Minibinder design against a DUF4274 domain-containing protein

The target is a DUF4274 domain-containing protein from Gammaproteobacteria.

Target sequence: MTLFIHVPRDATPETLWHMCLDYNWDDGFAFPQAIADHPNCDLAVALELFWLSNAISIYLGEVSNGAYNADWRCFCSSITQRILSGHYVQGATSFQVPLTKVQIYKYRKLGVPSLLLGGSWSV

Starting binder sequence: MPLKSSEALRALAEILAIVAAAGSYDDLSTEELRRLRLGLGALLNGFPDEFDDETKAMIREIERRIREELRRRREEASR

Here is the predicted structure of the unmutated complex.
């Protein structure tokens, strides 16, 4: 299944979220891009894509000087821009960023917008 | 400011220590597993030249096992 994954046209935000969680990201960015482009992709799914793709590293410029995948950078820049410009709307599912309170504090001090850190800091 | 291999190697060592200390994924919370998964992805994407192929394969295998355990928990919650 991981080699040929399609996104059903009628996929709910919850279904999209589960597909995102189950995806082996070593298989590239075409399927994540299809999720990000899906009309039912809400803010919670987009934030999961942002964090699972490690787009935070691109946003902060914290990547090694080694080779990197251009498809990775393109995906990360695209999803980041869409989230920050308000492309995705809040749906029924809220995103819980999988970070400790200390990690969230450090990202805020680095200037990471609260929107990227999710809607809830309760544990 | 060092953003270098020492940070990547330390991060990997911390993840491995957590997994080893737990003995099994059952002893780790869903939040901990999600954090470990993000850390493993960050190592592969952000520091691809810091690890040889054998180490990258190990990182991918740990991520796969975490992803499968998270899926298992999600499916149990739905039943």

Every structure and binding outcome described here comes from prediction, and none has been measured.

The first variant is A42->S + P48->M. In the starting binder, A42 on helix 2 only grazes target N54, and P48 in the following loop brushes target S64 and A67. Predicted affinity is essentially unchanged, and the starting design remains the incumbent. S42 hydrogen-bonds to target N54, including through its backbone, while M48 finds no lasting partner. Binder L38 also reaches target L99, and binder N45 gains contacts with target L52 and S53. The added polar contacts may be worth little more than the bonds to water they replace.

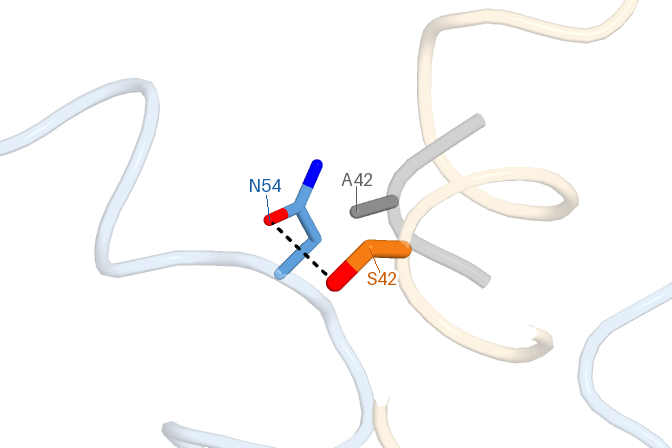
Binder swap A42->S is shown beside target N54, with the old side chain gray, the new one orange and target residues blue, as in all the close-ups. Only one of the repeated predictions is pictured each time, with dashes for its possible hydrogen bonds; only those that persist from model to model count as bonds in the text.

Next comes E31->D + R34->L + R74->K. Binder E31 has no steady contact, but its helix 2 neighbor R34 forms a salt bridge with target E48, hydrogen-bonds to the backbone of Q96 and lies against P98. On helix 3, R74 rests on target H18 and L21 and pairs with D22. The modelled interface deteriorates severely, and the variant is dropped. No reliable pose emerges, so its contacts cannot be read. Leucine can supply neither the charge nor the side-chain hydrogen bond of R34, making that swap a natural suspect, although the shorter lysine at 74 could contribute.

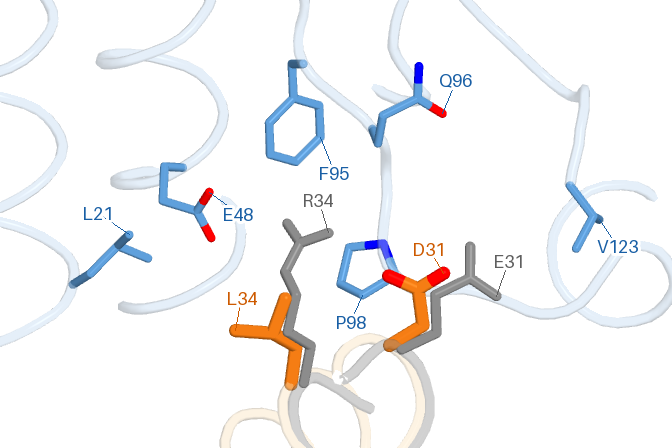
Binder swaps R34->L and E31->D are laid onto the incumbent's pose, with target L21, E48, F95, Q96, P98 and V123.

In G46->F + R67->I, the glycine at the end of binder helix 2 starts out hydrogen-bonded through its backbone to target S64, and R67 on helix 3 lies against target D22 and N24. The pair is predicted to weaken binding greatly and is set aside. The variant has no dependable placement on the target. A phenyl ring may crowd a spot where glycine lets the backbones approach, and isoleucine is a poor chemical match for an aspartate and an asparagine. Either could account for the loss.

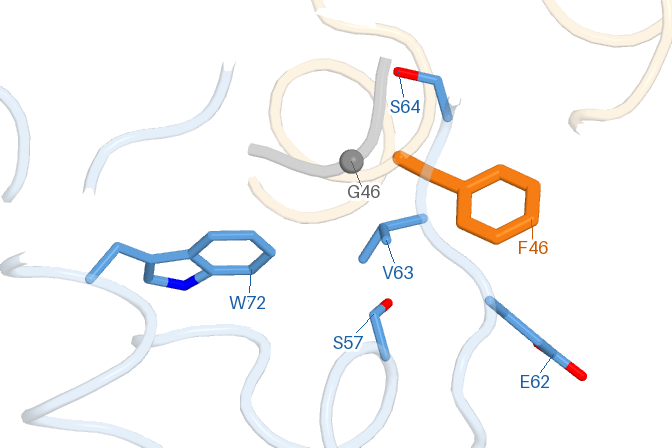
Binder swap G46->F is laid onto the incumbent's pose, with target S57, E62, V63, S64 and W72.

The variant R37->H + G46->T + D49->L changes helix 2 and the loop after it. Binder R37 hydrogen-bonds to the backbones of target L21 and Y23 and leans on L52, G46 bonds to target S64, and D49 sits against target G66. Predicted affinity decreases sharply, so the incumbent stands. The binder adopts a different pose, in which H37 only skims target N24, W25 and D26, T46 touches target Y68 and bonds to its backbone, and L49 has no steady partner. Histidine is probably too short to reach the backbone groups that hold arginine, but any of the swaps could have moved the binder.

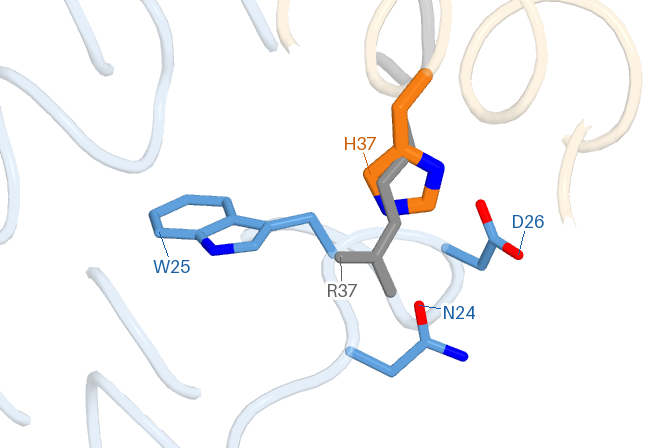
Binder swap R37->H is shown with the old binder laid onto the new pose, beside target N24, W25 and D26.

The next variant is P2->S + N45->R + I66->T. Binder P2, near the amino terminus, and I66, on helix 3, make no steady target contact. N45 on helix 2 hydrogen-bonds to the backbone of target S53 and rests against W72. The modelled interface improves, and this variant becomes the incumbent. R45 keeps both contacts and adds hydrogen bonds to the backbone of target L52 and to N54, while binder P48 settles against target Y68. Arginine's reach and multiple donors plausibly suit this cluster of acceptors. With S2 and T66 still off the interface, R45 is the likeliest source of the gain, though it is not tested alone.

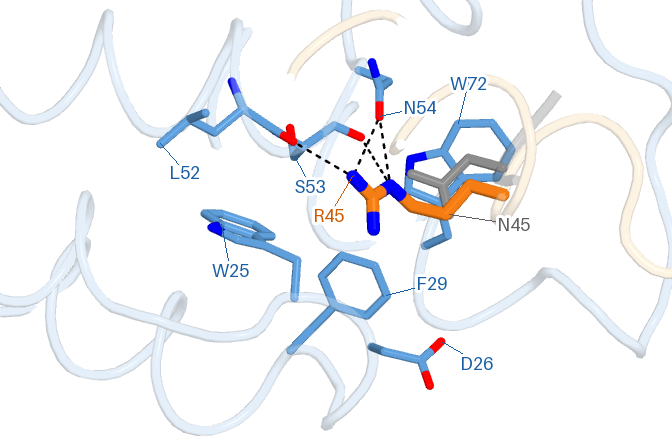
Binder swap N45->R is shown among target W25, D26, F29, L52, S53, N54 and W72.

With L9->A + L38->V, two binder leucines shrink. L9 on helix 1 is away from the interface, whereas L38 on helix 2 nestles against target W51, L52 and P98 and hydrogen-bonds through its backbone to N54. Predicted affinity holds about level, and neither swap is adopted. A9 remains out of contact, and V38 keeps everything but the contact with L52. In the binder, G46 regains its bonds to target S64, F47 meets target V63, and P48 leaves target Y68. A smaller hydrophobic side chain seems tolerable here, perhaps helped by these adjustments.

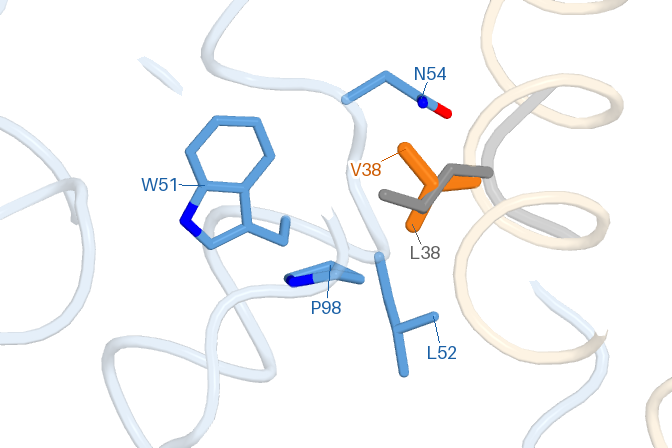
Binder swap L38->V is shown with target W51, L52, N54 and P98.

R37->K + P48->T replaces the binder arginine that bonds to the backbones of target L21 and Y23, along with the loop proline that rests on target Y68. This combination is predicted to weaken binding and is not kept. K37 still bonds to L21 and touches L52 but misses Y23, and T48 hydrogen-bonds to Y68. Binder L38 loses target L52 and N54, and R45 loses its bond to target S53, despite some new packing by R45 and R67. Lysine's single amino group probably cannot bridge the backbone sites as arginine's broad tip does, though the loss of the proline may also matter.

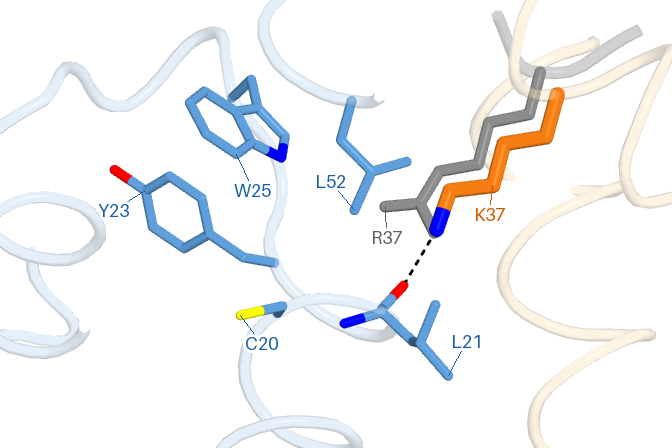
Binder swap R37->K is shown with target C20, L21, Y23, W25 and L52.

The variant L38->V + P48->L again shortens the binder leucine on target W51, L52 and P98, this time also replacing the proline against target Y68. Predicted affinity decreases, leaving the incumbent in place. V38 retains only W51 and P98, and L48 has no steady contact. Binder R45 gains packing on target W25 and S53 but loses its bond to N54, and R74 slips off target L21. Because valine was tolerated alongside L9->A, suspicion falls on L48 or on the combination. Proline may help set the loop, although methionine did no evident harm there in the earlier design that still had N45.

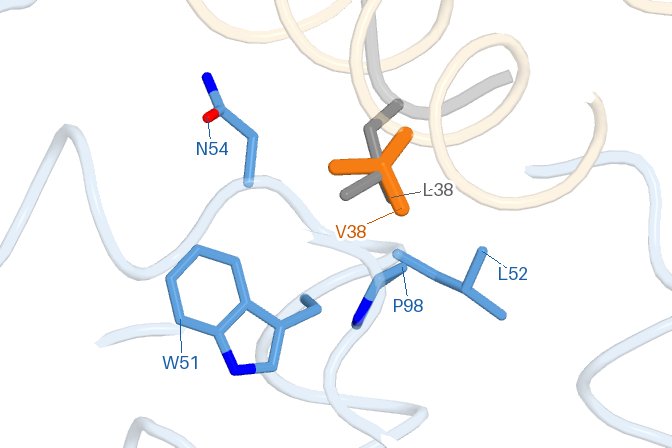
Binder swap L38->V is shown in this variant with target W51, L52, N54 and P98.

In R35->K + R60->W, binder R35 on helix 2 initially runs along target P98, L99 and T100, and R60 on helix 3 forms a salt bridge with target D26. The modelled interface deteriorates, and both arginines stay. K35 covers P98 and L99 but no longer T100. W60 lies against target W25 and D26 without the salt bridge, and binder R67 picks up target Y23. The added aromatic packing apparently fails to repay the lost charge pair, the shorter reach at 35, or both.

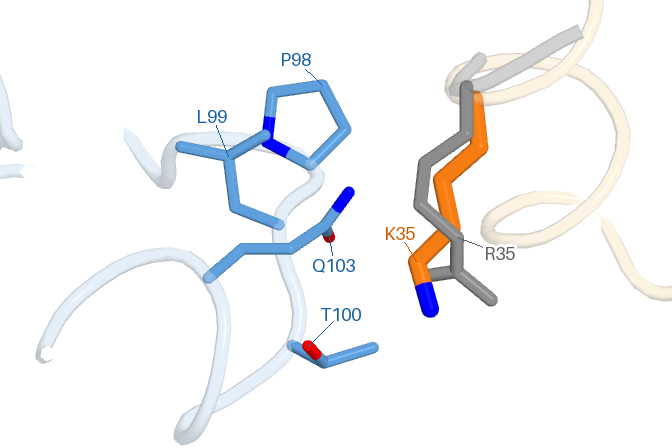
Binder swap R35->K is shown with target P98, L99, T100 and Q103.

R37->H + L38->E + R45->P falls entirely within binder helix 2. R37 bonds to the backbones of target L21 and Y23, L38 covers target W51, L52 and P98, and R45 bonds to target L52, S53 and N54 beside W72. Predicted affinity decreases drastically, and the variant is discarded. It yields no trustworthy pose, and each swap offers a possible reason. Histidine shortens a hydrogen-bonding arm, glutamate brings charge to a hydrophobic patch, and proline removes donors while straining the helix.

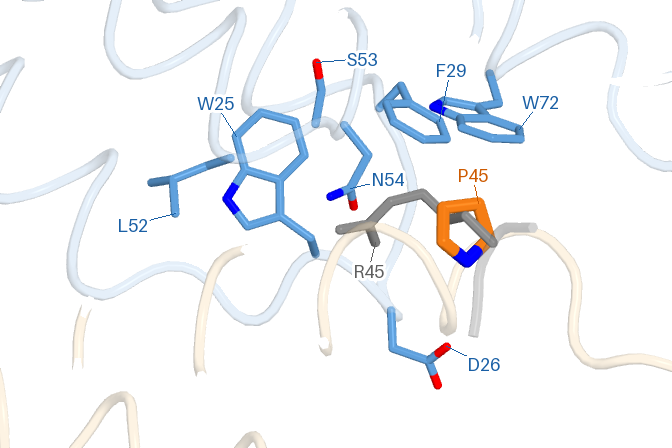
Binder swap R45->P is laid onto the incumbent's pose, with target W25, D26, F29, L52, S53, N54 and W72.

Next is R35->K + R60->E + R67->Y. These binder arginines respectively line target P98 to T100, pair with target D26, and lie against target D22 and N24. The swaps are predicted to weaken binding severely and are not carried forward. No convincing complex forms in the model. Glutamate at 60 would face a like charge on D26, and tyrosine at 67 removes another positive charge near D22. A mismatch with this acidic stretch is a reasonable inference, although the individual effects cannot be separated.

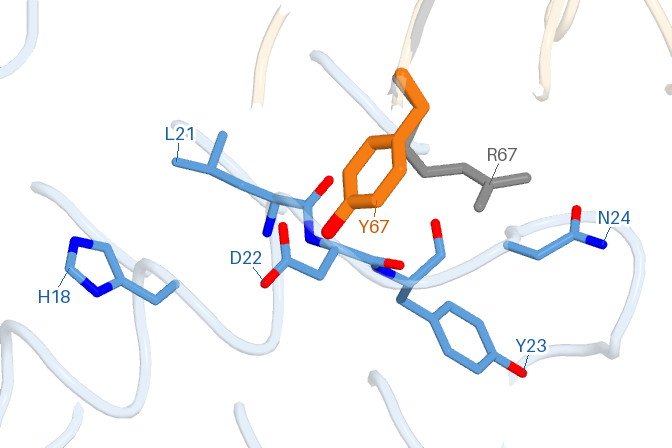
Binder swap R67->Y is laid onto the incumbent's pose, with target H18, L21, D22, Y23 and N24.

The variant L3->V + D27->N alters binder L3, at the start of helix 1, and D27, in the loop before helix 2. Neither has a steady contact with the target. Predicted affinity increases, and this variant takes over as the incumbent. V3 and N27 also stay off the interface, so the contacts do not explain the gain. Removing a negative charge might help against an acidic surface, or the binder's own fold might benefit, but both ideas are speculative.

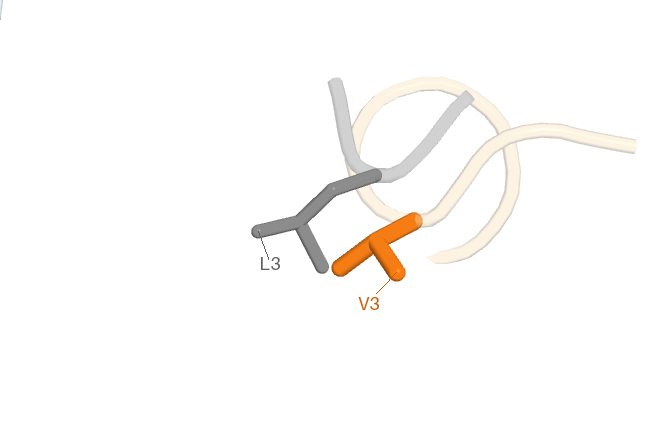
Binder swap L3->V is shown, with no target residue near enough to draw.

G46->F + R74->L follows. In the current incumbent, binder G46 just grazes target W72, while R74 lies on target H18 and L21 and forms a salt bridge with D22. The modelled interface deteriorates badly, and the incumbent is retained. The binder cannot be placed with confidence. Leucine would give up the charge pair, and phenylalanine may again be too bulky for the end of helix 2. Both variants with F46 also remove an arginine near target D22, so the ring alone cannot be blamed.

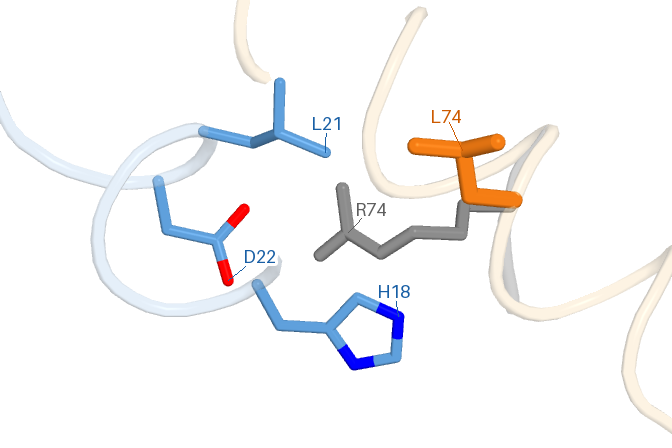
Binder swap R74->L is laid onto the incumbent's pose, with target H18, L21 and D22.

In R37->Y + L38->M + L44->F, the helix 2 residues replaced are the binder arginine bonded to target L21 and Y23, the leucine on target W51, L52 and P98, and a leucine that brushes target D26. Predicted affinity decreases steeply, and none of the swaps is kept. Y37 touches L52 but makes neither backbone bond, M38 holds only W51 and P98, and F44 lies against D26. Binder R45 gains target W25, but M38, A42 and R45 all lack the former bonds to target N54. The larger side chains seem to disrupt a polar network that extra packing cannot replace.

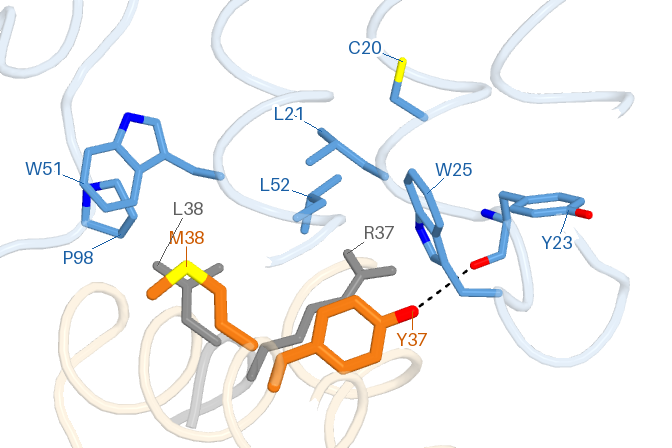
Binder swaps L38->M and R37->Y are shown with target C20, L21, Y23, W25, W51, L52 and P98.

The variant S5->P + R71->K changes binder S5, which is on helix 1 and clear of the target, and R71 on helix 3, which now rests against target D22 without its original salt bridge. The modelled interface is about as good as before, so the incumbent stays. P5 makes no contact, and K71 rests on D22 as arginine did. Binder G46 bonds to target S64 and F47 touches target V63, without evident benefit. A long, positive side chain may be all that position 71 needs.

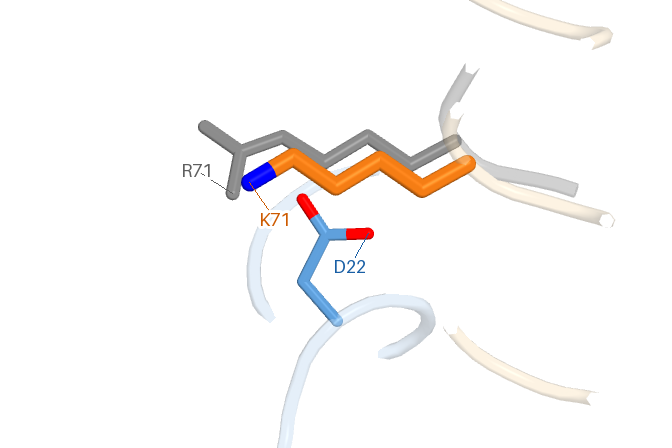
Binder swap R71->K is shown beside target D22.

R35->K + E63->D + R71->I changes the binder arginine along target P98 to T100, a helix 3 glutamate that skims target N24, and the arginine against target D22. The set is predicted to weaken binding greatly and is rejected. No reliable pose is found. Unlike lysine, isoleucine removes the positive charge at 71, which could explain the contrast with the previous variant. However, K35 appears only in variants that lose ground, so it may share responsibility, as may D63.

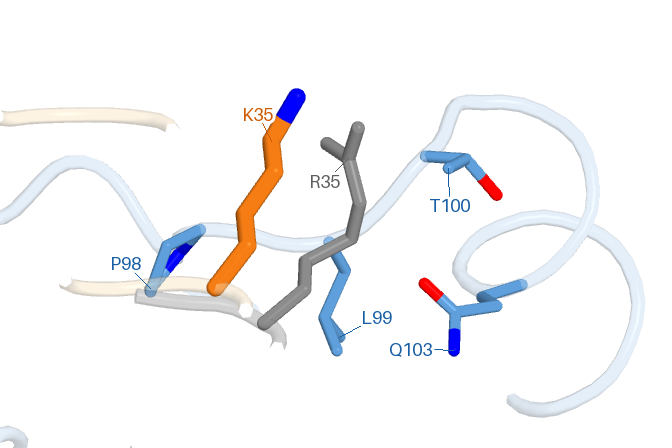
Binder swap R35->K is shown with target P98, L99, T100 and Q103.

The best design overall carries P2->S + L3->V + D27->N + N45->R + I66->T. Its modelled interface is confident, and its predicted binding is far stronger than that of the starting design.

Final binder sequence: MSVKSSEALRALAEILAIVAAAGSYDNLSTEELRRLRLGLGALLRGFPDEFDDETKAMIREIERRTREELRRRREEASR

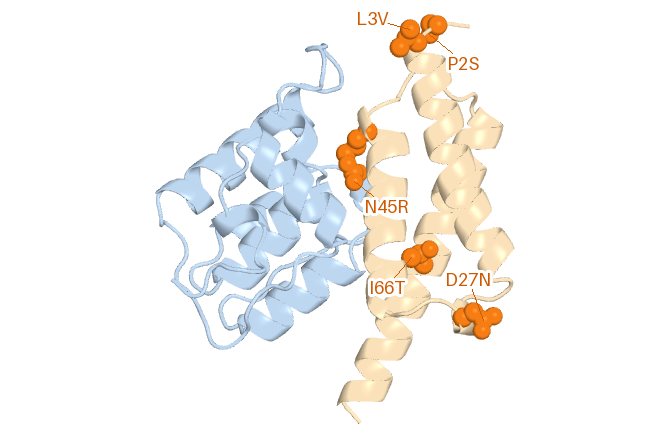
The final complex is shown with the target pale blue, the binder pale orange and the side chains that differ from the start as orange spheres.

The predictions favor a binder that meets this target with arginines around a small hydrophobic contact. On binder helix 2, R34 pairs with target E48, R35 lines target P98 to T100, and R37 bonds to the backbones of target L21 and Y23. Lysine, histidine and tyrosine at 37 all appear only in poorer variants. Binder position 38 suits leucine, or in one setting valine, against target W51 and P98. The binder backbone at 38 and 42 bonds to target N54, and R45, the only adopted swap at the interface, engages target L52 to N54 and W72.

On binder helix 3, the predictions favor positive side chains facing the target's aspartates: R60 for D26, and R67, R71 and R74 for D22, with lysine acceptable at 71. They also lean toward keeping binder G46 and P48, although the loop contacts nearby come and go. The changes to avoid are hydrophobic or acidic replacements for the interface arginines, charge at 38, proline at 45 and added bulk at 46, bearing in mind that each was seen only in combination with other swaps.